Fitting a small helical binder to a flavodoxin-like protein

The target, a flavodoxin-like domain-containing protein, poses a problem of mixed chemistry. Its site combines a helix bearing greasy side chains and an arginine with loops containing glycines and aspartates. A binder must cover nonpolar surface without stranding charged groups away from water or a partner.

The target sequence: MNRAVVYYSLSGNTKEAAKVIARKLGAKIFEIDLVKPLPKNTVRQMIVGGMQSTFGRRPKIKGVPDNIDYYDEIILGMPVWAGMPASPVNTFIKNYGVADKIDAVFTFSGGGDNDRCLLQLSKSLKNLKNQVALADRNSNAAKDNQEKLEKFVMSIK

The starting binder, an 80-residue minibinder: SLADMTEEELIDLSEETYRELKAAMKELKDNPGSGAAQAKIAELLEKAREYFAKLVGEGAEDFFKDFVNDVFTRAIDFDD

Backbone model:
């Protein structure tokens, strides 16, 4: 089984979880990012990012490896923006022919909830088997992140 | 009026509201019994809710949740 962890991270939460997941699974790890960055101002960044996610935008991305088709299983990590998948994840799912290989997702949000995000993802990810909703490291709900992450990894293995 | 504002104007107003909220949260932290700070926070939260309703319509509550969470998280991190 050739596994890849593919993730987008704005504030570093998703990146740190991706590193742990990749190490425990022996998976390759790839960061995707926006070609055109979001505004640097934190509030404008949140508003513009959330609008992209709400409207289902597919901004241009970079960091997808040329050999993405080599991998049998993709574990996809993302922040949740306005209850929806972060917009770079939309581009990855829709434009790279990989939707059938994404069978696990992990999400970060302020409160550690991803119900609407999962409903949206389920429209495209027909083989999704495992998921975990993690909370921002500054949230009280983040206390449970490590246990949730361990269970998520064990369910994939 | 709000109805006539452009997207960019609403984003600017939302950013200004965020700054005022951070200041009011700091004042409340410094003076926990301040009714004036509490009232100001409530007013500013309602403004933000209105701006987000105009920006995204039915998605506004998830925007508002993100906004509130970020403001309160950063207000905790304000102190030296």
């Amino acid at each position: 089984m050739n596994r890849a962890v593919v993730y987008y991270s704005l504030s570093g939460n998703t990146k740190e979880a991706a590193k742990v997941i990749a190490r425990k699974l022996g998976a390759k790890i790839f960061e995707i990012d926006l070609v055109k960055p979001l505004p640097k101002n934190t509030v404008r960044q949140m508003i513009v990012g959330g609008m992209q996610s709400t409207f289902g935008r597919r901004p241009k991305i970079k960091g997808v490896p040329d050999n993405i088709d080599y991998y049998d299983e993709i574990i996809l990590g993302m922040p949740v923006w306005a209850g929806m998948p972060a917009s770079p994840v939309n581009t990855f799912i829709k434009n790279y022919g990989v939707a059938d290989k994404i069978d696990a997702v992990f999400t970060f949000s302020g409160g550690g909830d991803n119900d609407r995000c999962l409903l949206q993802l389920s429209k495209s990810l027909k083989n999704l088997k495992n998921q975990v909703a993690l909370a921002d490291r500054n949230s009280n709900a983040a206390k449970d992140n490590q246990e949730k992450l361990e269970k998520f990894v064990m369910s994939i293995k | 009026s709000l109805a006539d504002m452009t997207e960019e104007e609403l984003i600017d107003l939302s950013e200004e509201t965020y700054r005022e909220l951070k200041a009011a949260m700091k004042e409340l932290k410094d003076n926990p019994g301040s009714g004036a700070a509490q009232a100001k926070i409530a007013e500013l939260l309602e403004k933000a809710r209105e701006y987000f309703a105009k920006l995204v319509g039915e998605g506004a509550e998830d925007f508002f949740k993100d906004f509130v969470n970020d403001v309160f998280t950063r207000a905790i991190d304000f102190d030296d």

All structures and binding effects here come from computation, not experiment. Each variant is made from the best design so far, the incumbent, and compared with it. Every swap is in the binder.

What happens with tyrosine in place of Phe52, a second-helix residue with no steady target contact? The variant is a poorer predicted binder and has no reliable pose. The added hydroxyl may suit its surroundings badly, but the contacts offer no explanation.

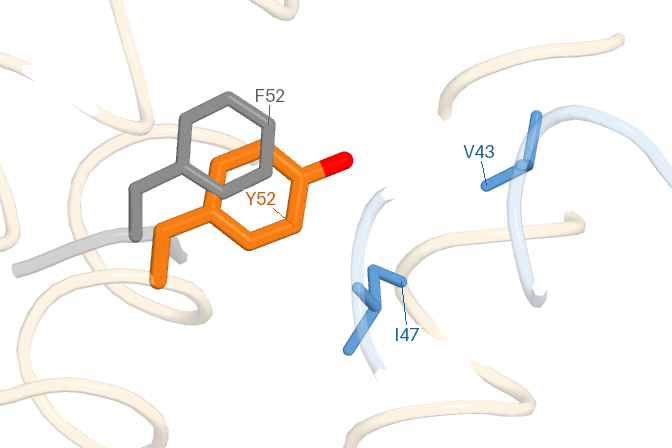
Tyrosine in place of Phe52 near the target's Val43 and Ile47, with the old side chain gray, the new one orange and target residues blue. Each close-up shows one of several predicted models, with close polar atoms joined by dashes; some don't hold up in repeat predictions, and the text doesn't count them.

How does the first helix take arginine in place of Ser14, which only grazes the target's Ile47? The swap is expected to reduce affinity, and the binder's placement becomes uncertain. A long, positive side chain may fit poorly near that greasy residue and the target's own Arg44.

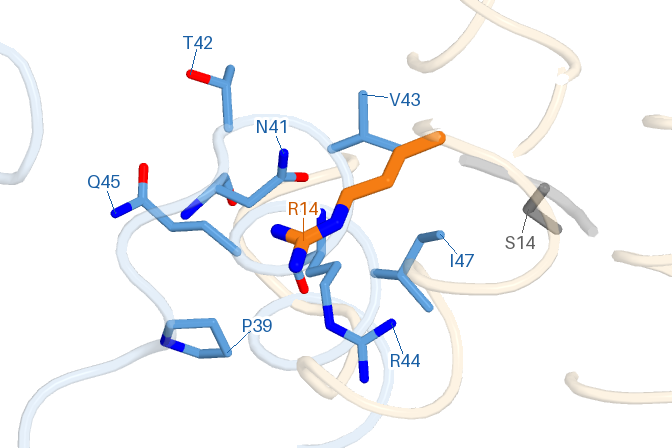
Arginine in place of Ser14, overlaid on the incumbent's pose, with target residues including Val43, Arg44 and Ile47.

On the third helix, Phe67 rests against the target's Met46, so what does leucine in place of Phe67 do? The modelled interaction gets weaker, and no dependable pose emerges. Leucine is still nonpolar, which suggests that the ring's size or flat shape matters.

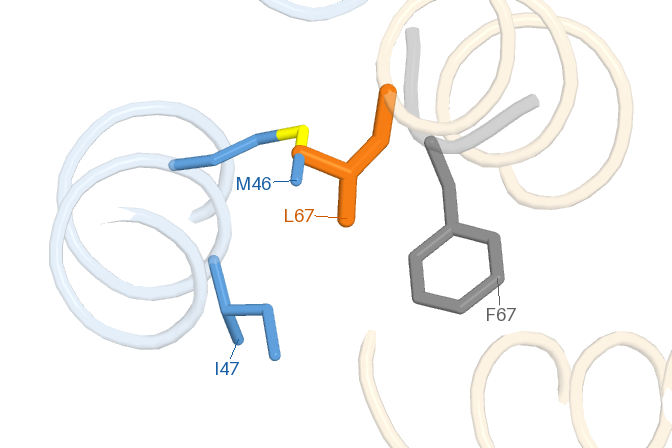
Leucine in place of Phe67, overlaid on the incumbent's pose, with the target's Met46 and Ile47.

And what of isoleucine in place of Phe67, at the same contact with the target's Met46? This variant also comes out behind in the prediction, again without a settled pose. Neither aliphatic shape seems to fill the ring's space, so Phe67 stays.

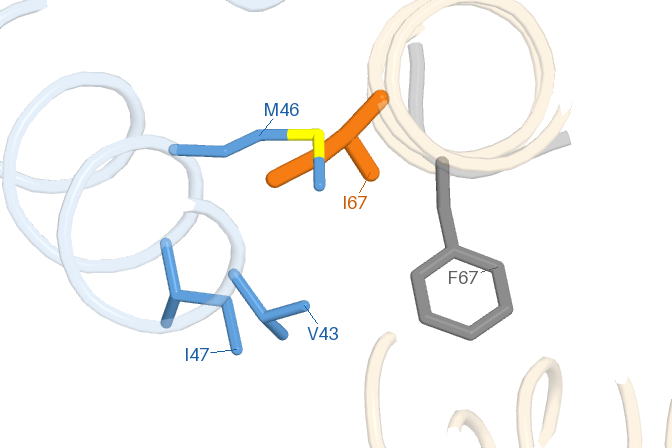
Isoleucine in place of Phe67, overlaid on the incumbent's pose, with the target's Val43, Met46 and Ile47.

What follows from valine in place of Asp70, another third-helix residue lying against the target's Met46? The swap is predicted to boost binding greatly. Val70 keeps that contact while the pose shifts, and the binder's Thr73 leaves the target's Asn138. A carboxylate is costly to shield from water beside a methionine, so valine probably makes the same contact more cheaply. This variant becomes the incumbent.

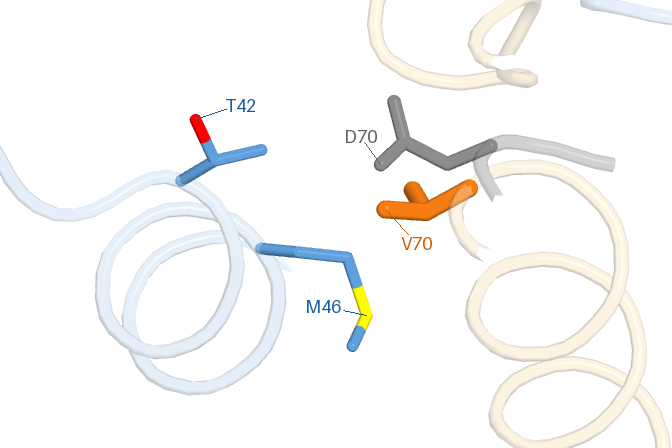
Valine in place of Asp70, with the target's Thr42 and Met46.

How does the design fare with asparagine in place of Phe63 and histidine in place of Asp79? Phe63, on the third helix, covers the target's Met46, Ile47, Gly50 and Met51, while Asp79, in a loop, has no steady contact. The pair comes out far behind in the prediction and cannot be placed with confidence. Stripping a ring from that nonpolar patch is the likelier cause, though neither swap is tested alone.

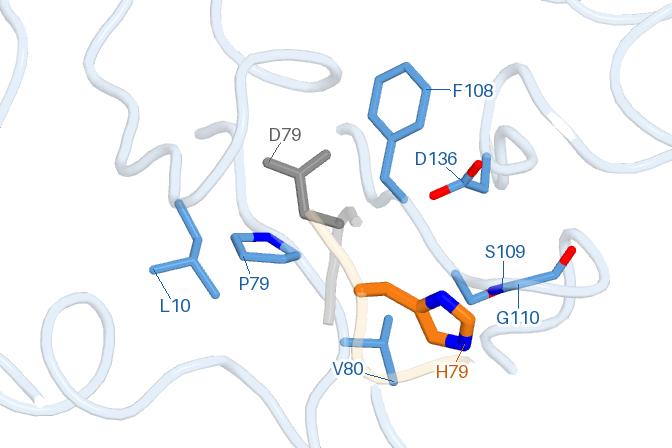
Histidine in place of Asp79, with target residues including Val80, Gly110 and Asp136.

Glu8, on the first helix, forms a salt bridge with the target's Arg44, so what comes of tryptophan in place of Glu8? Binding is predicted to diminish. Trp8 merely brushes the arginine. An indole can stack against an arginine, but here it apparently fails to repay the lost charge pair.

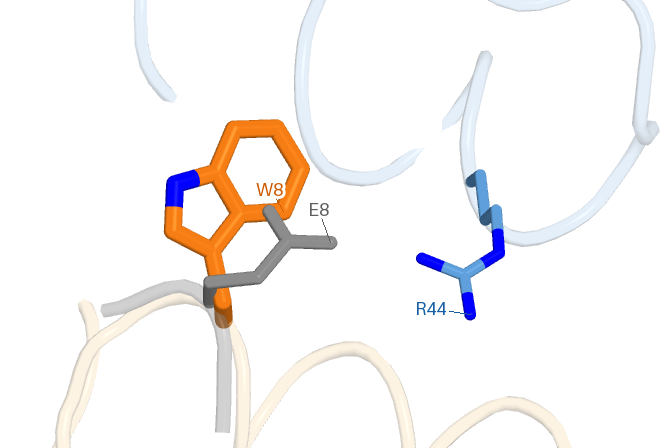
Tryptophan in place of Glu8, with the target's Arg44.

What is the effect of phenylalanine in place of Asp62 together with proline in place of Ala75? Asp62, on the third helix, touches the target's Ala82, Gly83 and Arg116 and forms a salt bridge with the last, while Ala75, in a loop, has no steady contact. The variant is a better predicted binder. Phe62 touches the same residues without the salt bridge, and Pro75 stays clear of the target. The ring may cover this surface more fully, or proline may stiffen the loop, and the credit cannot be divided. Both swaps enter the incumbent.

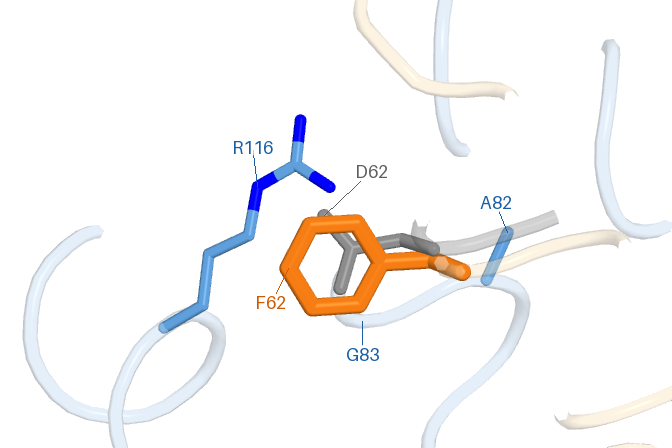
Phenylalanine in place of Asp62, with the target's Ala82, Gly83 and Arg116.

What about tyrosine in place of Glu15, a first-helix residue that hydrogen bonds to the target's Asn41 and pairs with its Arg44? The modelled interaction gets much weaker, with no trustworthy pose. Tyrosine can form hydrogen bonds but lacks the negative charge, which probably lets glutamate serve both partners.

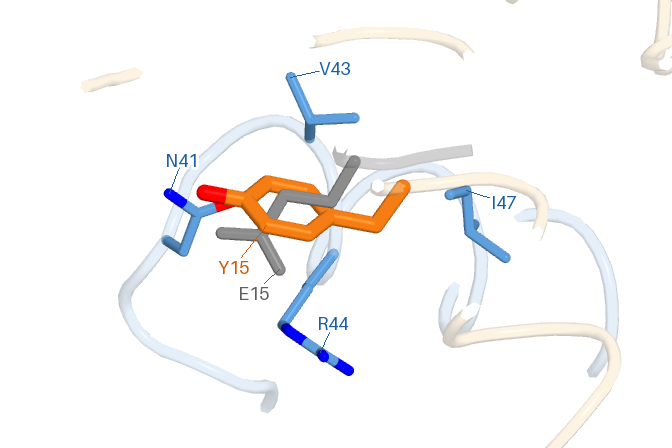
Tyrosine in place of Glu15, with the target's Asn41, Val43, Arg44 and Ile47.

Does anything change with leucine in place of Phe78, a loop residue that skims the target's Leu10, Thr42 and Gln45? Predicted binding is about the same. The pose shifts and Leu78 makes no steady contact, so those glancing touches seem to be worth little. The incumbent keeps Phe78.

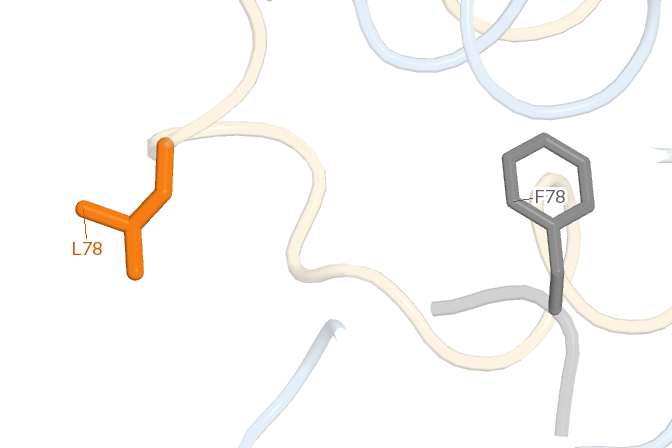
Leucine in place of Phe78, with the old binder overlaid on the new pose and no target residue near enough to draw.

Phe52 lies against the target's Ile47 in the incumbent, so how does leucine in place of Phe52 perform? It is expected to reduce affinity. Leu52 still reaches Ile47, in a shifted pose. Since tyrosine also falls short, phenylalanine's particular size and nonpolar character may help seat the binder's helices.

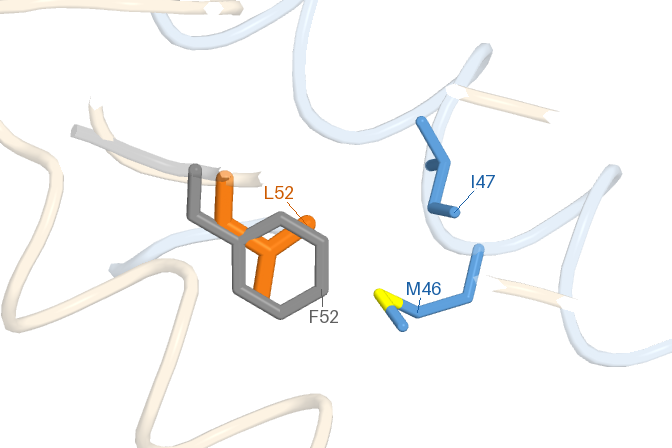
Leucine in place of Phe52, with the target's Met46 and Ile47.

What results from arginine in place of Tyr18, the first-helix residue that leans on the target's Val43? This is a far poorer predicted binder, and its pose is unresolved. A flexible, charged side chain is probably a poor substitute for a ring against valine's methyl groups.

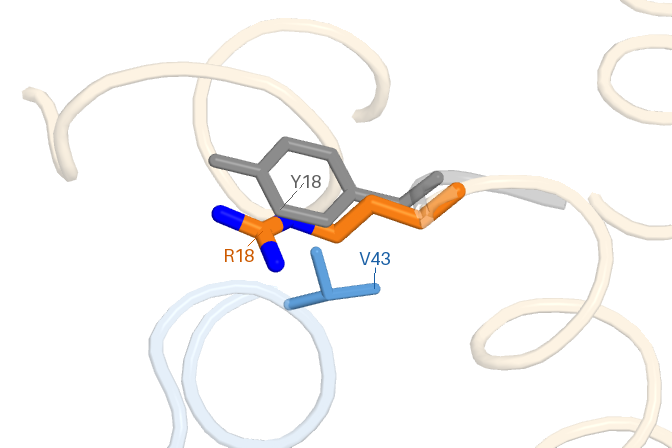
Arginine in place of Tyr18, overlaid on the incumbent's pose, with the target's Val43.

How does tryptophan in place of Tyr18 handle that contact with the target's Val43? The swap is predicted to diminish binding sharply. Trp18 has no steady contact, and the pose shifts. The binder's Phe67 gains the target's Val43 and Ile47, and its Phe78 gains Val43, but its Glu15 and Asp66 stop nestling against the target's Arg44 and Met46, respectively. Aromatic character alone seems insufficient, and the larger ring may not fit.

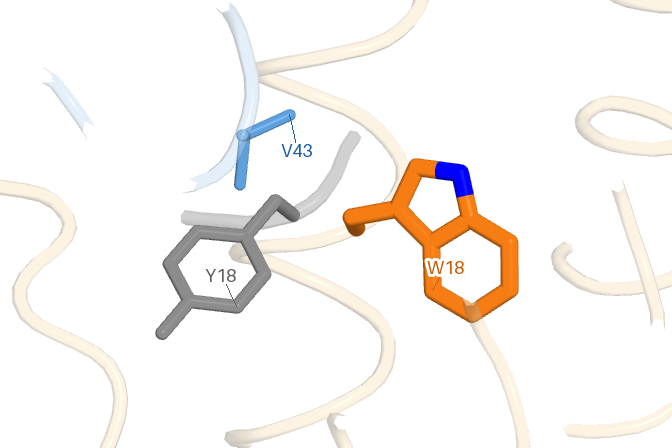
Tryptophan in place of Tyr18, with the target's Val43.

What does arginine in place of Glu15 do, given the glutamate's bonds to the target's Asn41 and Arg44? It comes out far behind in the prediction, without a reliable pose. As with tyrosine, the salt bridge is forfeited, and like charges may now repel as well.

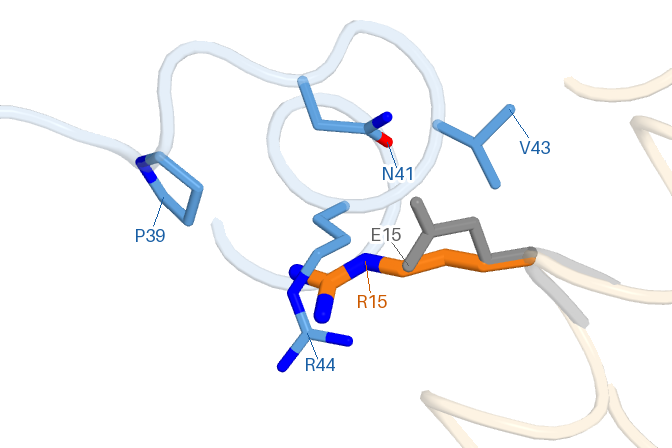
Arginine in place of Glu15, overlaid on the incumbent's pose, with the target's Pro39, Asn41, Val43 and Arg44.

Ile11, on the first helix, sits against the target's Arg44 and Ile47, so where does glutamate in place of Ile11 lead? Predicted affinity drops steeply, and the binder's position is left in doubt. Although an acid could pair with the arginine, this position probably needs a nonpolar group to cover the isoleucine and the arginine's hydrocarbon stem.

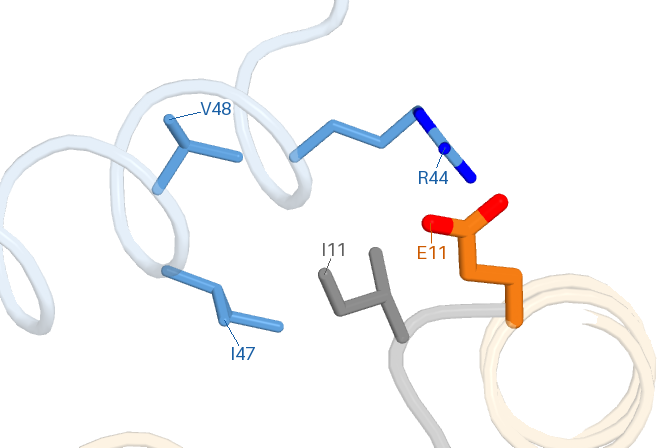
Glutamate in place of Ile11, overlaid on the incumbent's pose, with the target's Arg44, Ile47 and Val48.

What happens with leucine in place of Val56, a second-helix residue now touching the target's Thr54 and Phe55? The swap is expected to enhance affinity greatly. The pose shifts, and Leu56 settles on the target's Gly50 and Met51. The binder's Leu55 moves from the target's Met51 to Ile47, while its Phe62 and Lys65 gain the target's Asp113 and Gly111, respectively. The binder's Phe52 lets go of the target's Ile47, and its Phe63 of Met51. Leucine's longer reach may fill the hollow over the glycine and so reseat the whole interface. This variant is the new incumbent.

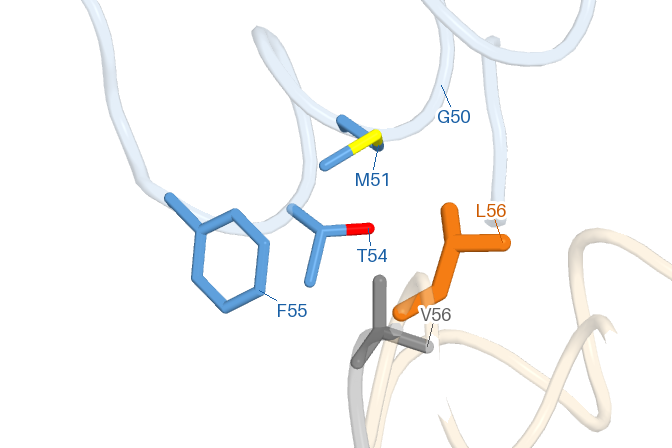
Leucine in place of Val56, with the target's Gly50, Met51, Thr54 and Phe55.

How does this design respond to arginine in place of Glu15 plus alanine in place of Gly59? Glu15 still bonds to the target's Asn41 and Arg44 and also touches its Val43, while Gly59, on the third helix, lightly meets the target's Thr54 and Ala82. The modelled interaction gets far weaker, and no firm pose is found. The charge reversal, harmful alone in the earlier prediction, could account for this, leaving alanine's effect unknown.

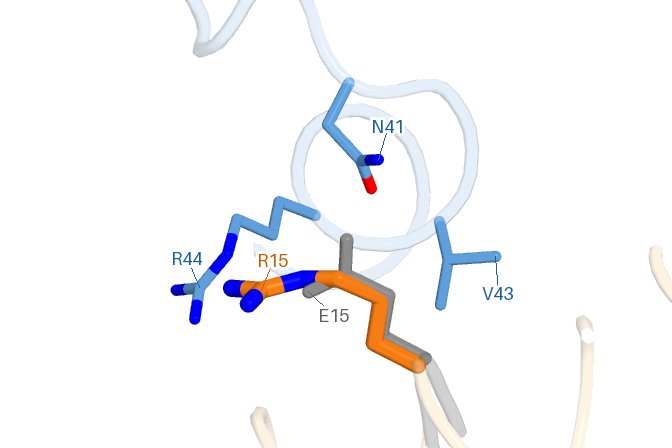
Arginine in place of Glu15, overlaid on the incumbent's pose, with the target's Asn41, Val43 and Arg44.

What comes of valine in place of Ser14 with leucine in place of Phe62? Ser14 grazes the target's Val43 and Ile47, and Phe62 spans its Ala82, Gly83, Asp113 and Arg116. The variant is a much poorer predicted binder. Val14 rests on the target's Val43, while Leu62 retains only the target's Ala82 and Arg116. The binder's Phe52 gains the target's Met46 and Ile47, its Phe63 trades the target's Met46 for Met51, and its Glu7 and Leu56 lose the target's Met51 and Gly50, respectively. Reduced coverage at position 62, crowding at position 14, or both could be responsible.

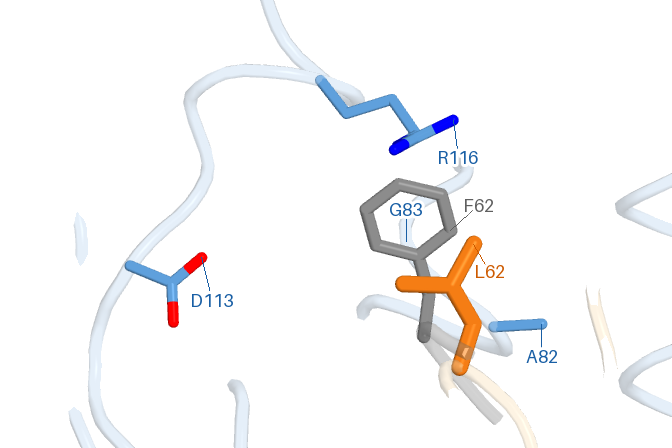
Leucine in place of Phe62, with the target's Ala82, Gly83, Asp113 and Arg116.

The best design overall carries leucine in place of Val56, phenylalanine in place of Asp62, valine in place of Asp70 and proline in place of Ala75. It comes out far ahead of the start in the prediction, with a confidently modelled interface.

Its sequence: SLADMTEEELIDLSEETYRELKAAMKELKDNPGSGAAQAKIAELLEKAREYFAKLLGEGAEFFFKDFVNVVFTRPIDFDD

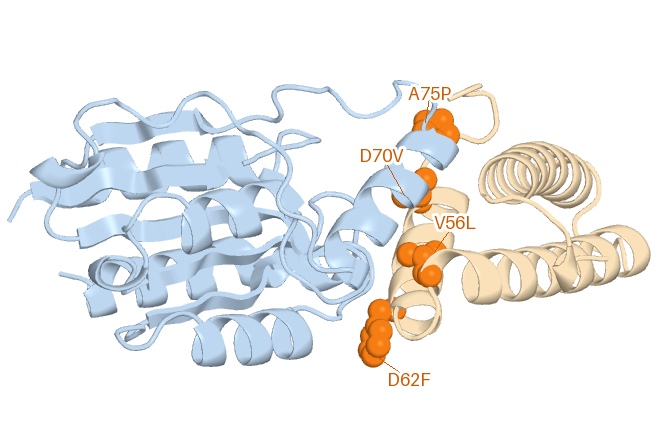
The whole final complex, with the target pale blue, the binder pale orange and the side chains that differ from the start as orange spheres.

For this target, the predictions favor nonpolar cover along the helix bearing Val43, Met46, Ile47, Gly50 and Met51, supplied by the binder's Ile11, Tyr18, Leu55, Leu56, Phe63 and Val70. They favor acids facing the target's Arg44, where the binder's Glu8, Asp12 and Glu15 form salt bridges. Around the target's loops, the best model lays the binder's Phe62 over Ala82 and Gly83, though its benefit is never isolated. The binder's Lys65 pairs with the target's Asp113, its Asp66 hydrogen bonds to the backbone of the target's Ala82 and Gly111, and its Asn69 and Arg74 bond to the target's Asp136 and Thr42, respectively. None of those polar contacts is tested by a swap.

The predictions argue against charge at binder positions 11, 18 and 70, against arginine at 14, and against giving up the glutamates at 8 and 15. They also discourage treating greasy side chains as interchangeable, preferring phenylalanine at 52 and 67, tyrosine over tryptophan at 18, and leucine over valine at 56.